Substitutions in a nanobody designed against a barstar domain

The target is the barstar (barnase inhibitor) domain-containing protein from Azonexus hydrophilus.

Target sequence: MADITVDVKKCQKTTDLLHHLGEALNFPDWYGANFDALFDCLCEASEPSCILLSGLANFATRQPQDFAILLEVLHAACAARAEAEAPLTILIDTPAANVAPWPDA

Starting nanobody, numbered sequentially rather than by an antibody scheme: QVQLVETGGGLVQAGGSLRLSCATSGFLSRAIKVGWYRQAPGKERELVASIIVRRLLNYADSVKGRFTISRDNAKNTISLEMNSLKPDDTAVYYCNIKTKDDPPKRNWGQGTQVTVSS

Co-folded model of the target and the binder:
């Protein structure tokens, strides 16, 4: 079960998705809503440790290159926290090779 | 602690080019992120370009197509090639790296001033 679910169904532009993630995950005020800052905030957070991103299909269709970048950032952040006391797990409802699959409830 | 020294800044006319260099004191091969950032007077420091996990390139929209970040692990050097410079690119430019075990605190160098005149 995820600690938090972030619904990004309505995020069509990359900046909309990045802002929504920052708000939903309670990122610090210095977060500038870019992939660089997203990586840093995910690496530095101690909570939540399990995040479900739902509704990524529309973003993936509209922003395929940025969707690939998003997946790489999420994977890299999870890898960076693999040895932490609270390892990061990110689940998505869109098939992807580099992130954990959607869990059955 | 990694020491960071930025060089290559200067005064250049609009449309010109500069190449910034960042010497790191070691361990560039262990970095999970490297980046160039800039800060204009009265503004927050902002991303210019970064490389995450050796290959993922990120650029600010305002510099995409004009700037290129690169790294040379053997020389412990990070570079930023800047072309088609605009007055809006005027700022102090900083490099930074992140390793897996770094605390959240950022370690910034002195930076290098880039000034673009019209």
């Amino acid at each position: 079960m995820a600690d938090i679910t972030v619904d990004v169904k309505k995020c069509q532009k990359t900046t909309d998705l990045l802002h929504h993630l920052g708000e939903a995950l309670n990122f610090p005020d210095w977060y500038g809503a870019n992939f660089d800052a997203l990586f840093d905030c995910l690496c530095e957070a101690s909570e939540p440790s399990c995040i479900l991103l739902s509704g990524l299909a529309n973003f993936a269709t509209r922003q395929p290159q940025d969707f690939a970048i998003l997946l790489e950032v999420l994977h890299a952040a999870c890898a960076a926290r693999a040895e932490a006391e609270a390892p990061l797990t990110i689940l998505i409802d869109t098939p992807a090779a580099n992130v954990a699959p959607w869990p059955d409830a | 602690q990694v020491q960071l020294v930025e060089t290559g800044g200067g005064l250049v006319q609009a449309g010109g080019s500069l190449r910034l260099s960042c010497a790191t004191s070691g361990f560039l091969s262990r970095a999970i992120k490297v980046g160039w950032y800039r800060q204009a007077p009265g503004k927050e420091r902002e991303l210019v370009a970064s490389i995450i996990v050796r290959r993922l390139l990120n650029y600010a929209d305002s510099v995409k197509g004009r700037f290129t970040i690169s790294r040379d692990n053997a020389k412990n050097t990070i570079s930023l090639e800047m072309n088609s410079l605009k007055p809006d690119d005027t700022a102090v430019y900083y490099c930074n790296i992140k390793t897996k075990d770094d605390p959240p605190k950022r370690n910034w160098g002195q930076g290098t001033q880039v000034t673009v005149s019209s």

Every structure and effect here is a computed prediction, unconfirmed by experiment.

Problem: True or false: K100R in the nanobody's CDR3 weakens its predicted binding.

Solution: True, it becomes weaker. K100 rests against the target's A80, whereas the mutant cannot be placed on the target with confidence. Arginine keeps the positive charge, so its larger tip may be the trouble. The starting design remains the parent sequence, on which the next mutant is built.

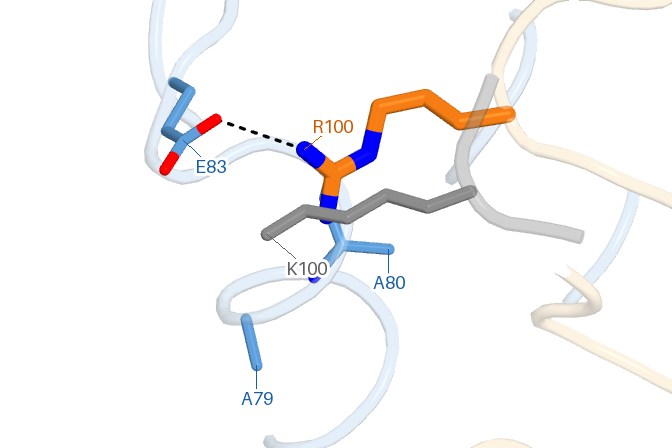
K100R near target A79, A80 and E83, with the old side chain gray, the new one orange and target residues blue. Throughout, dashed lines are the polar contacts of just the one model drawn; some don't hold up in repeat predictions, and the text doesn't count them.

Problem: How would modelled binding shift if the nanobody took on K33L in CDR1?

Solution: It would likely weaken. K33 lies against the target's F39 and forms salt bridges with its D36 and D40. Uncharged leucine cannot pair with those acids, which may be why the mutant has no reliable placement. Lysine stays.

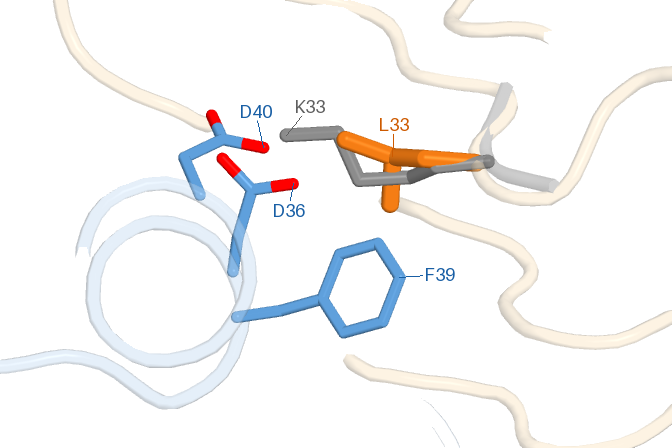
K33L laid onto the parent's pose, with target D36, F39 and D40.

Problem: If we swap in K98R in CDR3, is the nanobody expected to hold the target any differently?

Solution: Yes, it is predicted to hold on better. Lysine touches the target's C43 and pairs with its E44. Arginine lies along E44 and forms salt bridges to both it and target D40, probably because its broad guanidinium group can span neighboring acids. K98R joins the parent sequence.

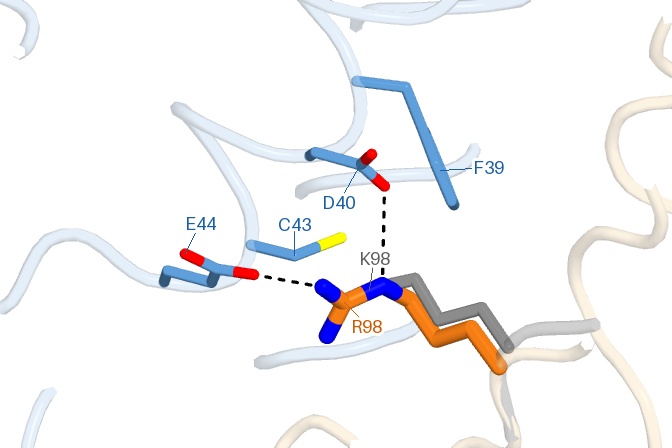
K98R with target F39, D40, C43 and E44.

Problem: True or false: R54E in CDR2 makes the nanobody a weaker predicted binder.

Solution: False, it becomes a stronger one in the model. Neither residue keeps steady contact with the target, so the contacts do not explain why reversing this charge helps. R54E is carried forward.

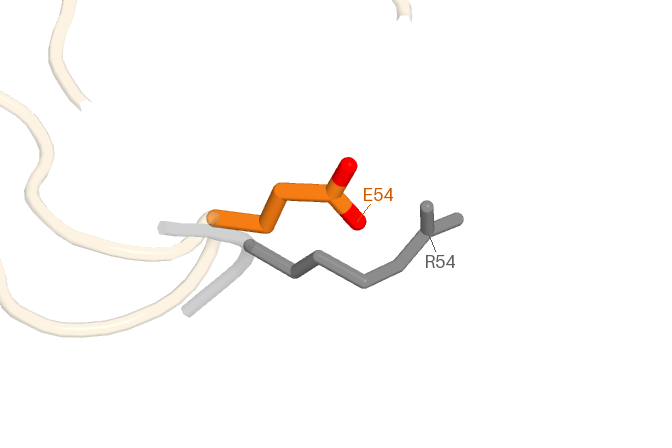
R54E, with no target residue close enough to draw.

Problem: How would predicted binding shift with I32T in CDR1 plus S50P in CDR2?

Solution: It would likely weaken a great deal. In the parent, I32 touches target F39 and S50 hydrogen bonds to target D36, while the mutant's placement is uncertain. Threonine is less hydrophobic, and proline removes a hydroxyl and constrains the backbone. Either could be responsible, and neither is kept.

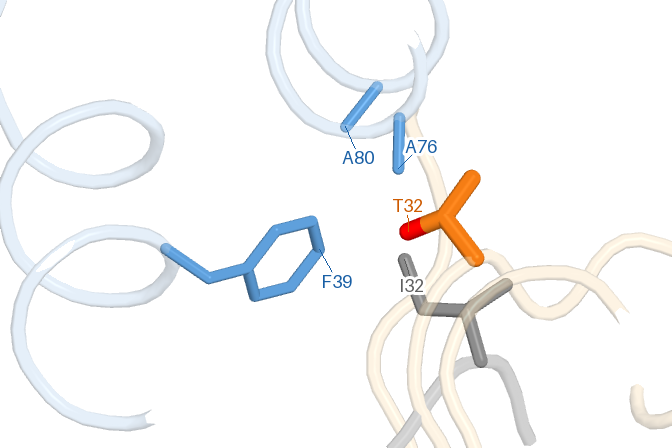
I32T with target F39, A76 and A80.

Problem: If we swap in S50Y, does the nanobody's modelled hold change?

Solution: Yes, it loses much of its predicted hold. Tyrosine presses against the target's F35 and D36, and nanobody R106 gains contact with target W30, but serine's hydrogen bond to D36 disappears. A small, well-placed hydroxyl seems more valuable here than extra bulk. Serine stays.

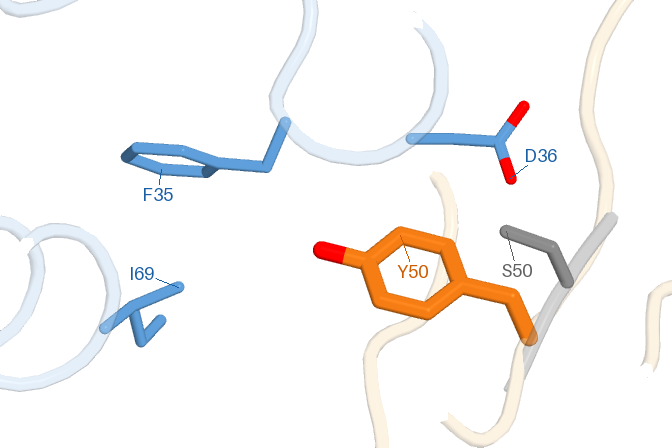
S50Y with target F35, D36 and I69.

Problem: True or false: L56R in CDR2 weakens computed binding.

Solution: True, and by a wide margin. Leucine sits against I69 and E72 on a target helix. Arginine still touches I69 and forms a salt bridge with E72, but this apparently fails to repay the cost of bringing a charge onto a partly hydrophobic patch. The parent is unchanged.

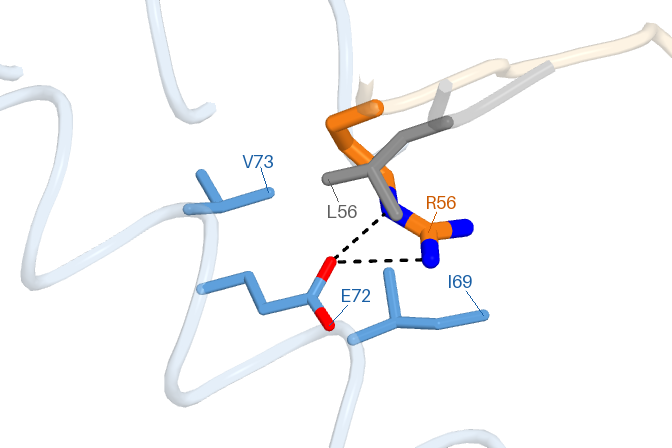
L56R with target I69, E72 and V73.

Problem: How would predicted binding shift if the nanobody took on L56D instead?

Solution: It would likely fall sharply, and no dependable bound arrangement emerges. Aspartate offers little to replace leucine's packing against target I69, and its negative charge may repel target E72. Leucine stays.

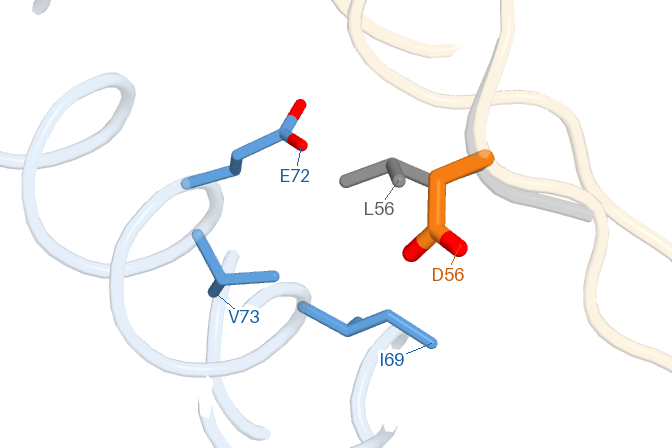
L56D laid onto the parent's pose, with target I69, E72 and V73.

Problem: If we swap in I32L in CDR1 and N58T in CDR2, is the predicted hold any different?

Solution: Yes, it is much weaker. Nanobody residue 32 trades target F39 for A80. Residue 58, which grazes the target's F35 and D36 as asparagine, grazes only D36 as threonine. Isoleucine's shape may suit the F39 ring better, but the two effects cannot be separated. Both substitutions are dropped.

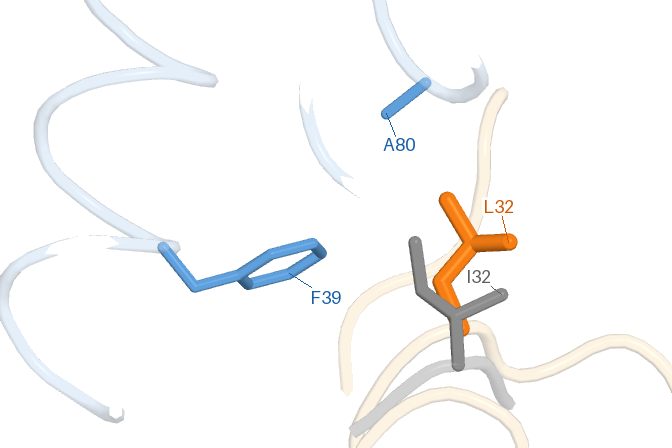
I32L with target F39 and A80.

Problem: True or false: T99L in CDR3 lowers the nanobody's predicted affinity.

Solution: False, predicted affinity rises. Neither threonine nor leucine touches the target consistently, although nanobody R106 now settles against target W30. Leucine may act indirectly by adjusting the loop's shape. T99L enters the parent sequence.

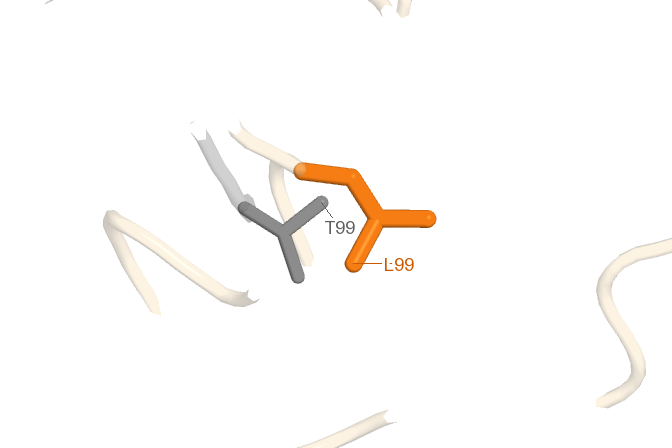
T99L, with no target residue near enough to show.

Problem: How would modelled binding respond to R106H in CDR3?

Solution: It would likely weaken greatly. Arginine lies against target W30 and forms a salt bridge with target E44, whereas the shorter, mostly neutral histidine only hydrogen bonds to E44. Nanobody D102 picks up the target's A84 and E85 backbone, while nanobody R98 loses target C43. The new contacts apparently cannot replace arginine's reach and charge, and R106 stays.

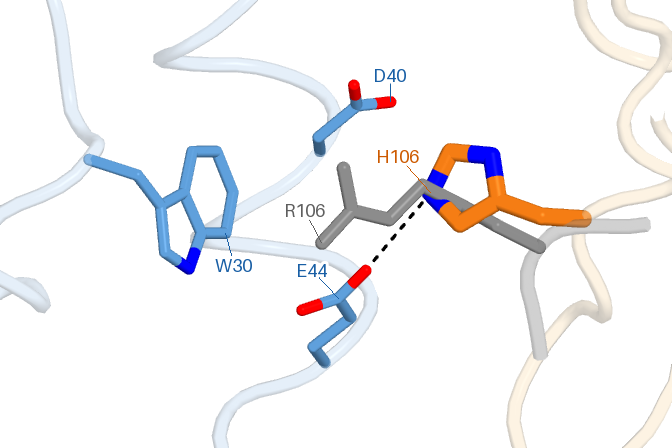
R106H with target W30, D40 and E44.

Problem: If we pair S50Y in CDR2 with P104D in CDR3, does the computed hold change?

Solution: Yes, it drops steeply, and the mutant cannot be positioned reliably. In the parent, S50 hydrogen bonds to target D36, and P104 brushes target C43 and E44. S50Y alone is costly in an earlier parent, so it probably contributes. Aspartate near E44 might add repulsion, but its share is unknown. Neither is kept.

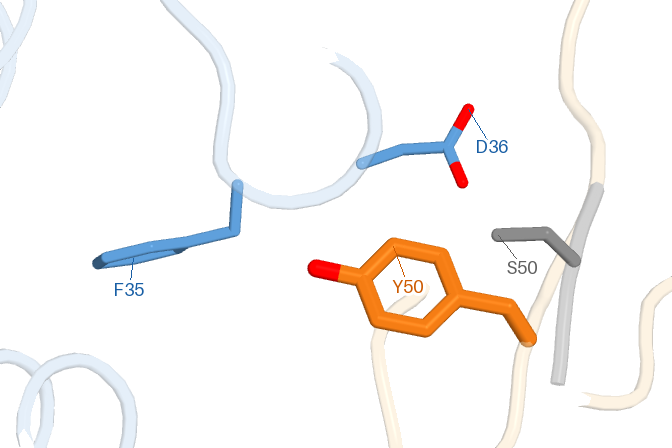
S50Y with target F35 and D36.

Problem: True or false: R98N in CDR3 makes the nanobody a weaker binder in the model.

Solution: True, it is predicted to be far weaker. Arginine lies across the target's D40, C43 and E44 and pairs with both acids. Short, neutral asparagine manages only a hydrogen bond to D40. Nanobody P104 gains contact with E44, seemingly a poor replacement for the salt bridges. R98 stays.

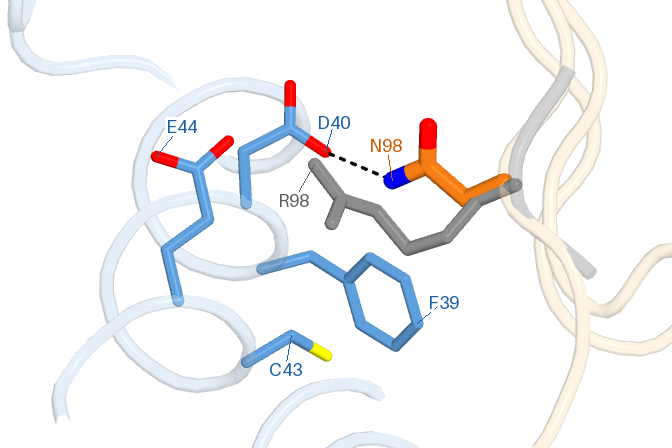
R98N with target F39, D40, C43 and E44.

Problem: How would predicted binding shift with L56R, now that the parent carries T99L?

Solution: Again, it would likely weaken greatly. Leucine here contacts the target's E72 and V73, while arginine touches its I69 and pairs with E72. The repeated result suggests that this spot prefers a nonpolar side chain even when a salt bridge is available. Leucine is retained.

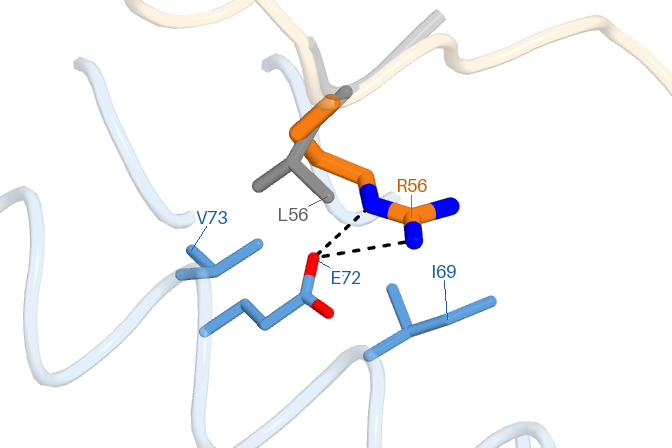
L56R beside target I69, E72 and V73.

Problem: If we swap in I52A in CDR2, is the nanobody expected to hold on any differently?

Solution: Yes, its predicted grip is far looser. Isoleucine fits against target F39, which alanine hardly reaches. The nanobody's framework Y37 also loses its hydrogen bond to target D36, and its L56 loses target E72 and V73. Isoleucine's bulk may therefore help seat the surrounding interface. I52 stays.

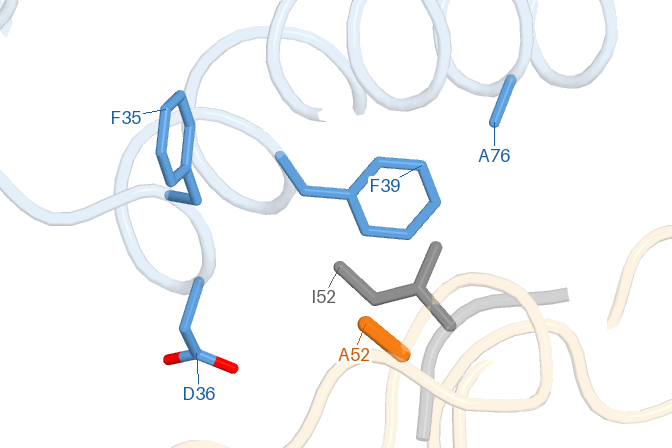
I52A with target F35, D36, F39 and A76.

Problem: True or false: R98H in CDR3 reduces predicted binding.

Solution: True, and the loss is large. Histidine keeps contact with target C43 but gives up arginine's salt bridges to target D40 and E44, while nanobody P104 comes against E44. As with asparagine, the side chain probably lacks the necessary length and charge. The parent keeps arginine.

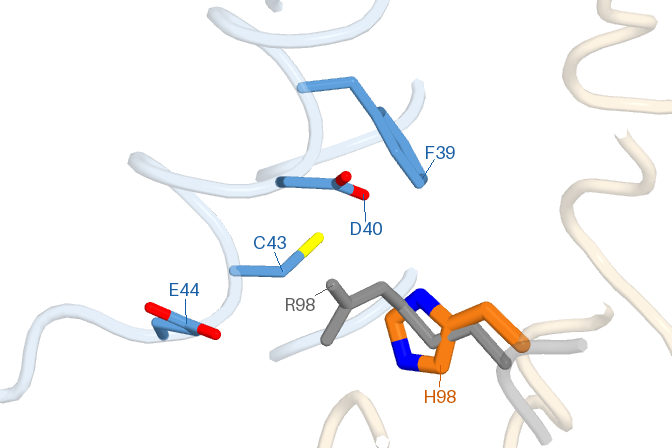
R98H with target F39, D40, C43 and E44.

Problem: How would computed binding shift if CDR3 took on R106D?

Solution: It would likely weaken severely. Arginine's contact with target W30 vanishes, and its salt bridge to target E44 gives way to neighboring negative charges, which presumably repel. Nanobody D102 and P104 gain contact with target A84 and C43 respectively, while nanobody R98 loses C43. The substitution is dropped.

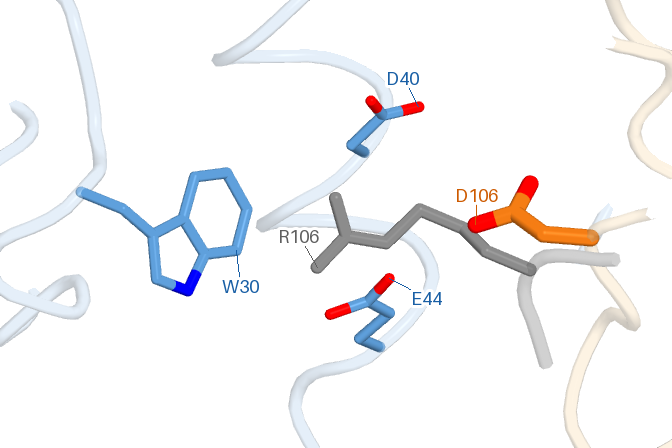
R106D with target W30, D40 and E44.

Problem: If we swap in N58L in CDR2 and P104G in CDR3, does the modelled hold change?

Solution: Yes, the nanobody is predicted to hold on better. N58 contacts target D36, and leucine extends that contact to target F35, a natural partner for a hydrophobic side chain. Glycine, like proline, only skims target C43 and E44, though it may loosen the loop. Nanobody L56 also moves from target E72 and V73 to I69. Neither substitution can be credited alone, and both are kept.

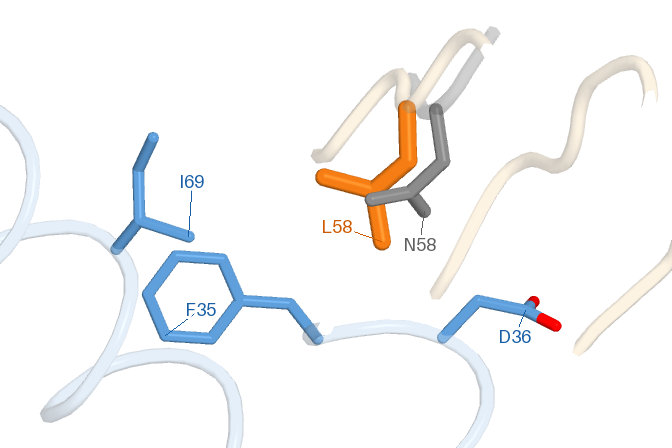
N58L with target F35, D36 and I69.

The best design combines R54E, N58L, K98R, T99L and P104G. Its interface is modelled with confidence, and its predicted binding is far better than the starting nanobody's.

Final sequence: QVQLVETGGGLVQAGGSLRLSCATSGFLSRAIKVGWYRQAPGKERELVASIIVERLLLYADSVKGRFTISRDNAKNTISLEMNSLKPDDTAVYYCNIRLKDDPGKRNWGQGTQVTVSS

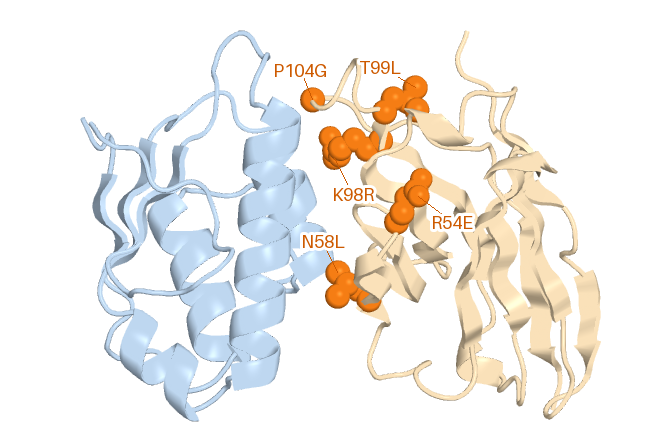
The final complex, with the target pale blue, the nanobody pale orange and side chains that differ from the start as orange spheres.

Against this target, the predictions favor long, positively charged side chains facing its acidic helix. Nanobody K33 pairs with target D36 and D40, R98 with target D40 and E44, and R106 with target E44 while resting on target W30. Target D36 also accepts hydrogen bonds from the nanobody's Y37 and S50, and position 50 appears to need a small polar residue.

Beside these charges, the predictions favor aliphatic side chains: nanobody I32 and I52 against target F39, L56 against target I69, and possibly L58 against target F35. They also favor keeping the nanobody's E54, L99 and K100, although none makes a steady contact in the final interface.

The changes to avoid in the binder, as modelled, are removing the positive charge at 33, 98 or 106, putting a bulky ring at 50, trimming 52 to alanine, and placing either charge at 56, even where it gains a salt bridge.